Engineer: A histidine lies among the greasy side chains at this site on a bacterial dihydrofolate reductase, and our minibinder sets a tryptophan against it.

The target is: MISLITALDPNFLIGNCNMLPWHYPQDLKFFKKMTNNKNVLMGYCTYKSLKKYYKNKNFLFQKTYVASFDQSLQLPDAIVINNLFNFLKNIQDEIIIIGGSQIYKQTLPYINILYVTHILTRFQGDSFFPFVNLKKYKIVSKKIYPELIFVEYHKIS

The starting binder is: DIKEKIKKLLKKMEKKYEKMEEDDDFEFEGPNNPTYRRVIWLIMVLKVLLYDSDDDDYKKYVHKIIKMAIKILKQ

Computed backbone of the complex, before any changes:
């Protein structure tokens, strides 16, 4: 079971200068709830940004995987993955993909469940969620709020 | 009826998306084109609004969401 969690605006924006372009505590709370004690996979840029948010304290994930082509990279609190394709083919445990843009793009073909927060206001930024083939996914649940919508999408097959 | 307006707009956007797929430039620039992304996003949100549309939160926010979605598409 491979899941992905993201928040995106009407232009599929997900980031600006390695930070979220918005401040929605409700979405942050949802992210923490979904990823608490879970195996997660992220890119190195996302790892660095997330360490800033955690003020260099330990993550509350079960296992932390960081994808990087840098074979010399070693992190004290994460397992570095140099061959993402091989990792995704062989992973047996549940895992949640948490970004960024290049990791979403590479992992999207393997995703069974998309947790998408639709941010209902446009923002400015430089990082975008990849193309999604809408015919491959169905809506399973939604929750609508004034400024955002939480949606769970399942892959049809 | 707002549900019928959503269905009509969704049909219009799906037709627009089909024309975008026929564009020779779509494979190169389509998925990264901001206008194409907004059309795709709008289709996703309209389908979400139609999903289980009897929810009280749906009725409360649907007009605001549609107005904003149309404004975003025009930008």
């Amino acid at each position: 079971m491979i899941s992905l969690i993201t928040a995106l605006d009407p232009n599929f924006l997900i980031g600006n200068c390695n930070m979220l372009p918005w401040h929605y505590p409700q979405d942050l709370k949802f992210f923490k709830k979904m990823t608490n004690n879970k195996n997660v996979l992220m890119g190195y840029c996302t790892y660095k940004s997330l360490k800033k948010y955690y003020k260099n304290k330990n993550f509350l994930f079960q296992k932390t995987y960081v994808a990087s082509f840098d074979q010399s990279l070693q992190l004290p609190d994460a397992i570095v993955i140099n061959n993402l394709f091989n990792f995704l083919k062989n992973i047996q445990d549940e895992i949640i993909i948490i970004g960024g843009s290049q990791i979403y793009k590479q992992t999207l073909p393997y995703i069974n469940i998309l947790y998408v927060t639709h941010i209902l206001t446009r923002f400015q930024g430089d990082s975008f969620f990849p193309f999604v083939n809408l015919k491959k996914y169905k809506i399973v649940s939604k929750k609508i709020y004034p400024e955002l919508i939480f949606v769970e999408y399942h892959k049809i097959s | 009826d707002i549900k019928e307006k959503i269905k009509k707009l969704l049909k219009k956007m799906e037709k627009k998306y089909e024309k975008m797929e026929e564009d020779d430039d779509f494979e190169f620039e389509g998925p990264n084109n901001p206008t194409y992304r907004r059309v795709i996003w709008l289709i996703m949100v309209l389908k979400v609004l139609l999903y289980d549309s009897d929810d009280d939160d749906y009725k409360k926010y649907v007009h605001k969401i549609i107005k904003m979605a149309i404004k975003i598409l025009k930008q």

Analyst: Every structure here is modelled, and each outcome reflects a computed assessment of the interface, not a measurement.

Engineer: Take V48A+Y51W. Binder V48 rests against target I139, K142 and V151, while Y51 lies along target I139 to K142, hydrogen bonding to V140's backbone.

Analyst: Predicted binding is unchanged. A48 keeps only its backbone bond to K142. W51 covers the same strand, bonding to I139's backbone instead, so either ring seems to fit.

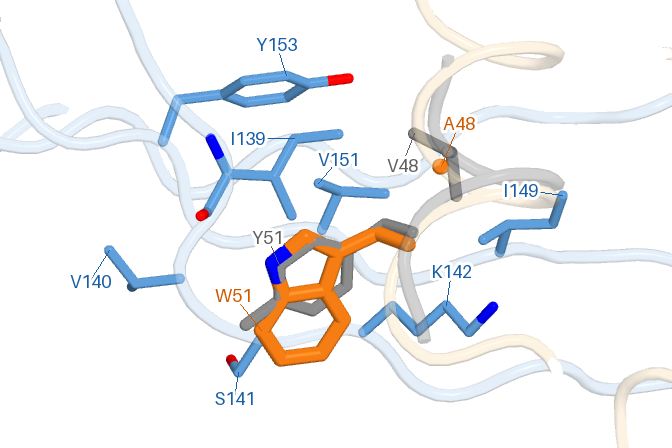
V48A+Y51W near target I139 to K142 and V151, with old side chains gray, new ones orange and target residues blue. Throughout, dashed lines are the polar contacts of just the one model drawn; the text goes by what most predictions agree on, which may be fewer bonds.

Engineer: What about R37Y+V45A? R37 bonds to the backbone of target N11 and touches F12 and F128; V45 meets target H118.

Analyst: That is a predicted loss. Y37 touches target F12 and F131 but lacks the hydrogen bond, and A45 no longer holds against H118. Either could be responsible.

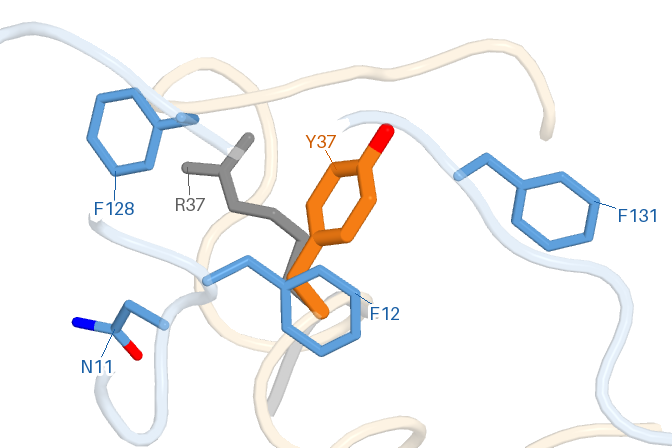
R37Y beside target N11, F12, F128 and F131.

Engineer: And S53T, at a loop serine that only grazes target K142?

Analyst: Predicted binding stays level. T53 makes no lasting target contact, and serine probably had little to lose.

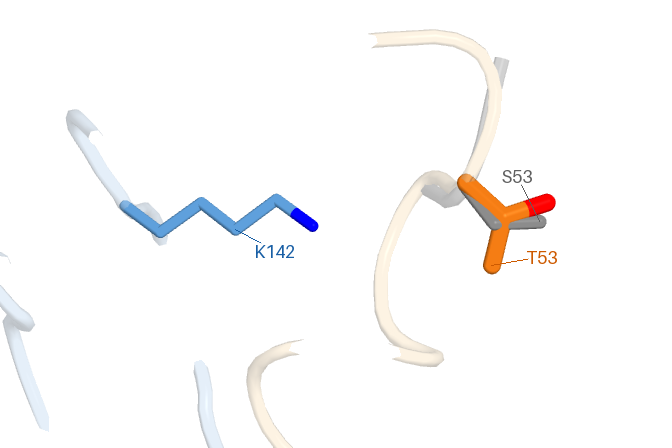
S53T near target K142.

Engineer: How about Y58W? This loop tyrosine brushes target K142 and I144.

Analyst: The prediction hardly moves. The larger ring settles against I144, but that contact apparently adds little.

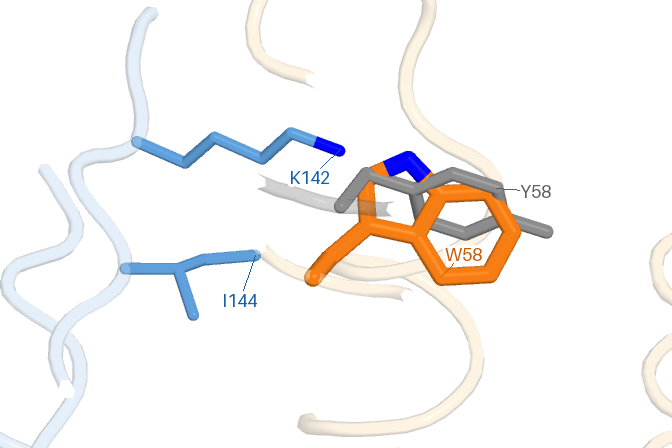
Y58W with target K142 and I144.

Engineer: And Y58F, removing that tyrosine's hydroxyl?

Analyst: There is no predicted change. F58 just skims target I144, so the hydroxyl looks dispensable.

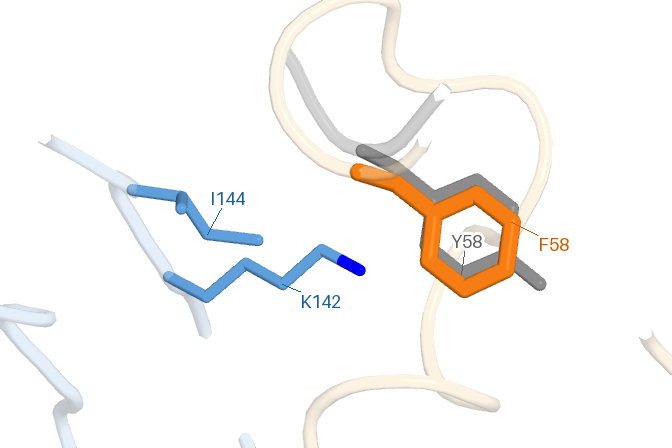
Y58F with target K142 and I144.

Engineer: What does W41L do? W41 contacts target D9, P10, F12, H118 and L120, with hydrogen bonds to H118 and D9's backbone.

Analyst: It brings a large predicted loss. L41 touches only P10 and F12, and binder M44 also loses F12. Leucine is smaller and its side chain cannot hydrogen bond, so this pocket likely needs the indole's breadth, its polar NH, or both.

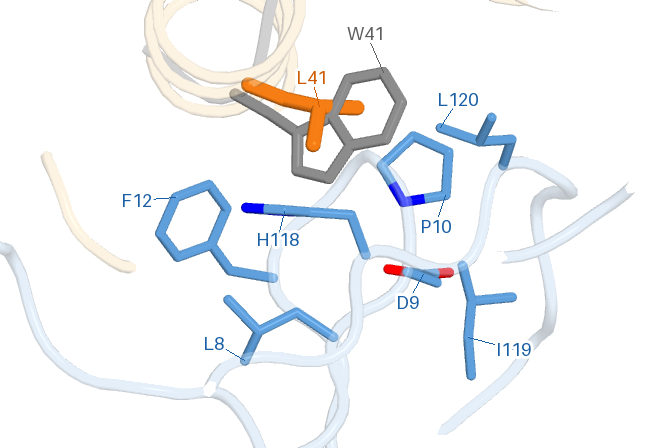
W41L among target D9, P10, F12, H118 and L120.

Engineer: Consider R38K. R38 touches target N11 and sits near the positive charge of target R122.

Analyst: Predicted binding is about the same. K38 gives up N11, while binder R37 gains a hydrogen bond to it. Lysine is also positive, so any repulsion from R122 presumably persists.

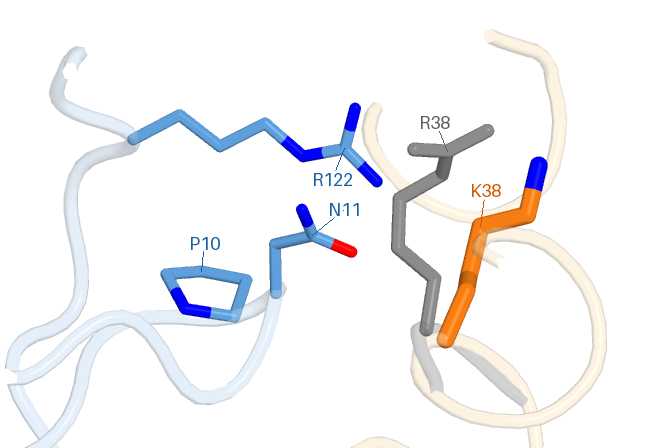
R38K near target P10, N11 and R122.

Engineer: Suppose we make V48M+Y51W, changing the valine beside target I139, K142 and V151 and the tyrosine along that strand.

Analyst: This design is a poorer predicted binder. M48 leaves I139 and reaches target I144 and I149, while binder L49 loses its backbone bond to K142. W51 was tolerated alongside alanine, which suggests methionine crowds this spot.

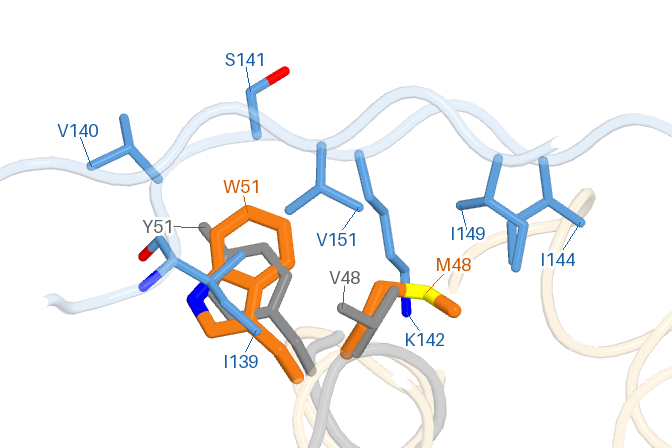
V48M+Y51W against target I139 to K142, I144, I149 and V151.

Engineer: What of S53P+I72T? S53 grazes target K142, and I72 has no stable target contact.

Analyst: The pair leaves predicted binding unchanged. T72 meets target P10 and R122, with a backbone bond to R122, but P53 makes no steady contact and binder L49's bond to K142 disappears. These shifts may cancel.

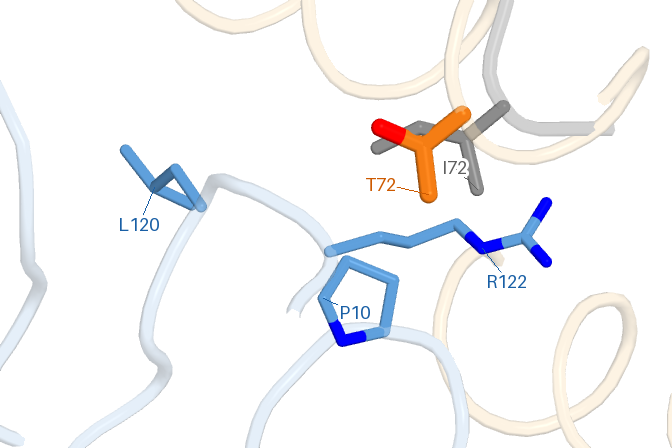
I72T near target P10, L120 and R122.

Engineer: And S53R, putting a long, positive side chain where serine skims target K142?

Analyst: No predicted gain or loss emerges. R53 finds no steady partner, and binder L49 again loses its backbone bond. Position 53 seems peripheral.

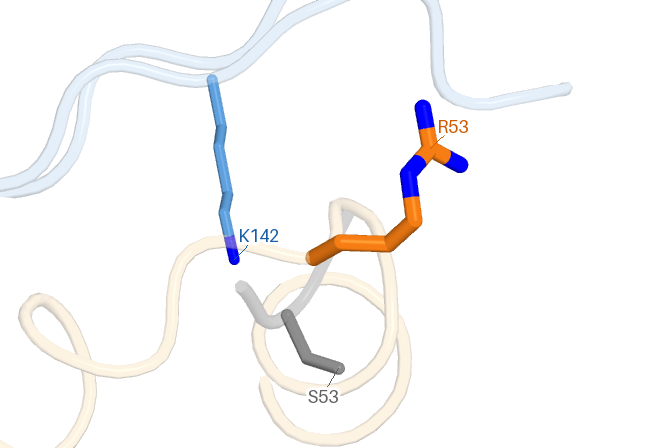
S53R near target K142.

Engineer: How does I72V fare, shortening that isoleucine with no stable target contact?

Analyst: Predicted binding is improved, and this design becomes the current lead. V72 has no lasting target contact either, so the contacts do not explain the result.

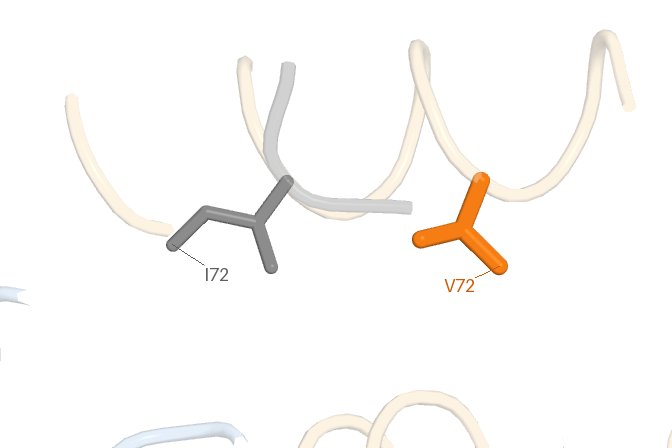
I72V, with the old binder laid onto the new pose and no target residue near enough to draw.

Engineer: On that lead, what about L49K+D57G? L49 makes a backbone bond to target K142, and D57 brushes target I144.

Analyst: Predicted binding matches the current lead, so neither replacement is kept. K49 only grazes K142 and G57 loses touch, while binder F26 and Y61 pick up target F131 and I149, respectively, perhaps compensating.

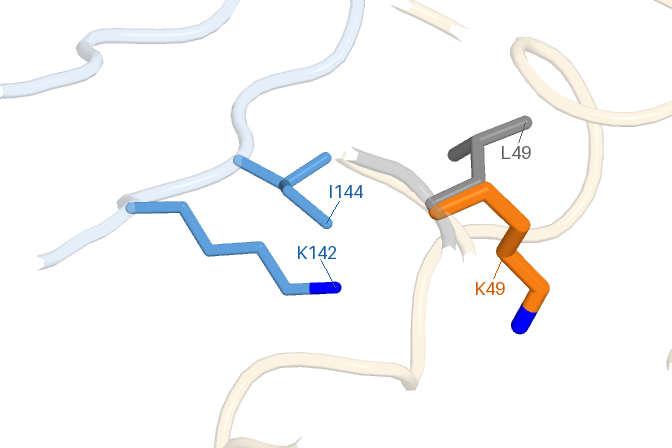
L49K near target K142 and I144.

Engineer: Take Y61M. In the current lead, Y61 lies against target L120, Y145 and P146.

Analyst: Predicted binding is reduced. M61 keeps L120 but trades Y145 and P146 for I144 and I149, and binder K64 loses its hydrogen bond to target T121. A flat ring probably suits the tyrosine and proline better than a flexible chain does.

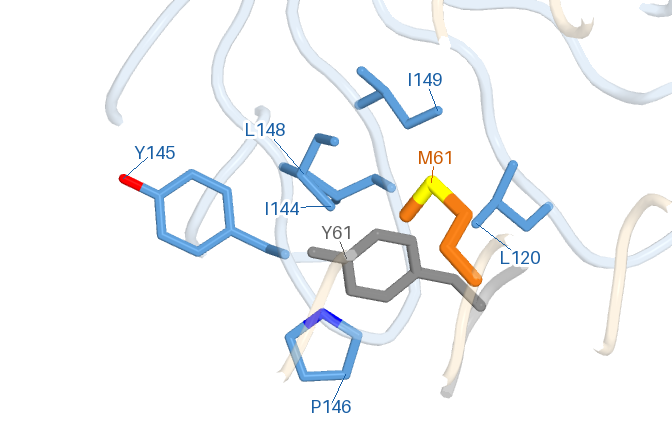
Y61M among target L120, I144, Y145, P146 and I149.

Engineer: What about Y36L+V48A? Y36 has no steady target contact, and V48 sits against target I139, K142 and V151.

Analyst: Together they give a predicted gain and join I72V in the current lead. Binder L36 and F26 now touch target F131, A48 retains its backbone bond to K142, and binder K64 forms a salt bridge with target E147. Greasy cover for F131 plausibly helps, but neither replacement appears alone, so the credit cannot be divided.

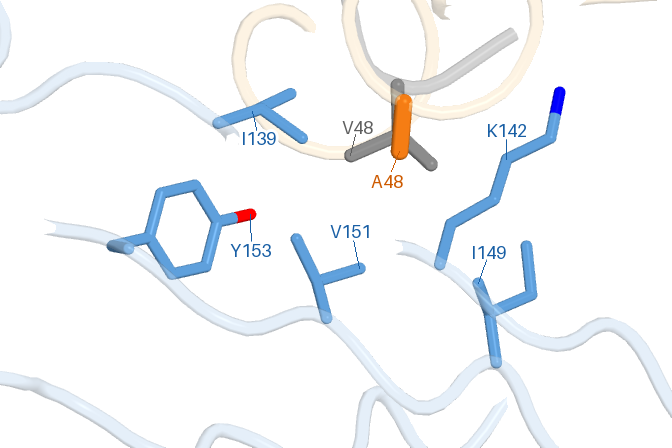
V48A near target I139, K142, I149, V151 and Y153.

Engineer: And D56L, at a loop aspartate with no lasting target contact?

Analyst: It makes no real difference to predicted binding and is not retained. L56 also finds no partner. The salt bridges from binder D57 to target K142 and binder K64 to target E147 vanish, suggesting that they contribute little.

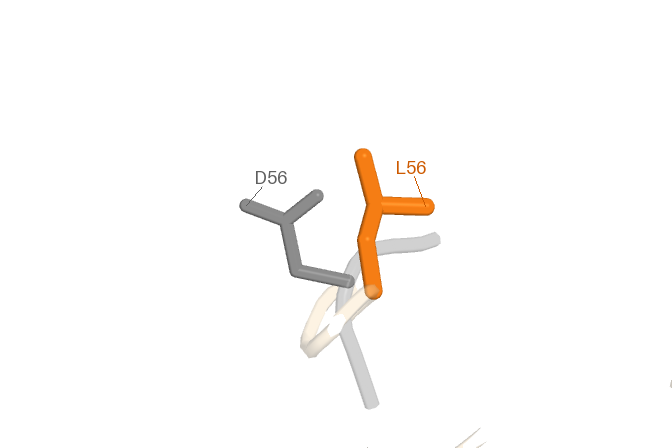
D56L, with no target residue close enough to draw.

Engineer: How about Y51A+I65S? Y51 covers target I139 to K142 and bonds to V140's backbone; I65 rests on target L120.

Analyst: The result is a poorer predicted binder. A51 keeps I139 and the backbone bond to K142 but loses the rest, while S65 only brushes L120 and its neighbours. Both replacements remove nonpolar bulk, so either might account for the loss.

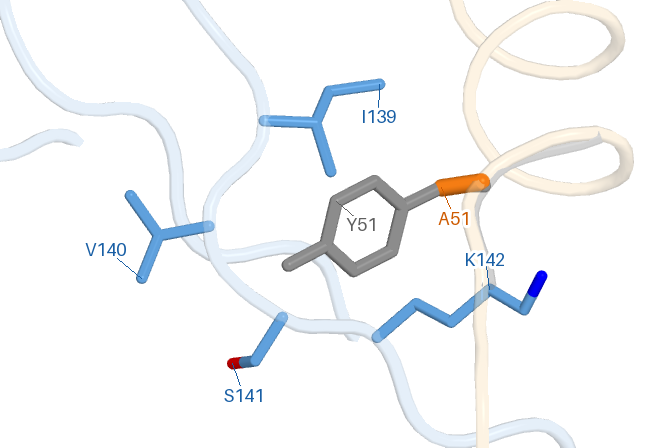
Y51A beside target I139, V140, S141 and K142.

Engineer: Which design comes out best overall?

Analyst: The one carrying Y36L+V48A+I72V, a better predicted binder than the start, with a confidently modelled interface.

Its sequence is: DIKEKIKKLLKKMEKKYEKMEEDDDFEFEGPNNPTLRRVIWLIMVLKALLYDSDDDDYKKYVHKIIKMAIKVLKQ

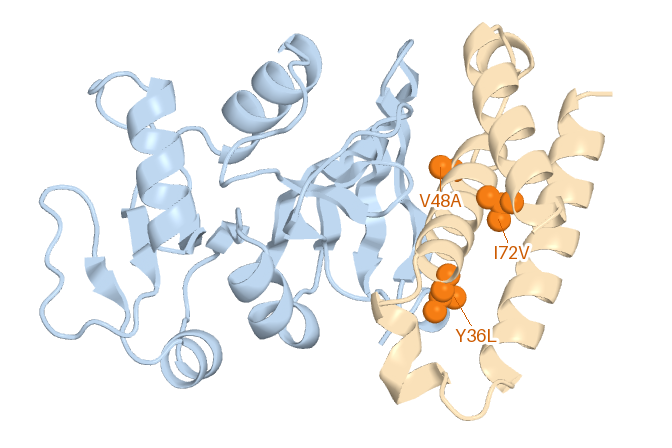
The final complex, with the target pale blue, the binder pale orange and side chains that differ from the start as orange spheres.

Engineer: So what does this target want from a binder?

Analyst: Most clearly, the predictions favor tryptophan at binder position 41, filling the pocket by target F12 and H118 and hydrogen bonding there. They also favor tyrosine at 61, against target Y145 and P146. Around these, nonpolar binder residues L36, I40, I43 and M44 cover the patch formed by target F12, F131 and L134, though only position 36 among them is varied.

Paired replacements suggest a small side chain at binder 48, an aromatic ring at 51 along the target strand, and keeping R37, V45 and I65. Valine is preferred to isoleucine at 72, for unclear reasons. Binder positions 53, 56 and 58 tolerate the replacements tried but offer no predicted gain. The predictions argue against shrinking W41, replacing Y61 with a flexible chain, or crowding position 48, and extra contacts alone are no guide to a better design.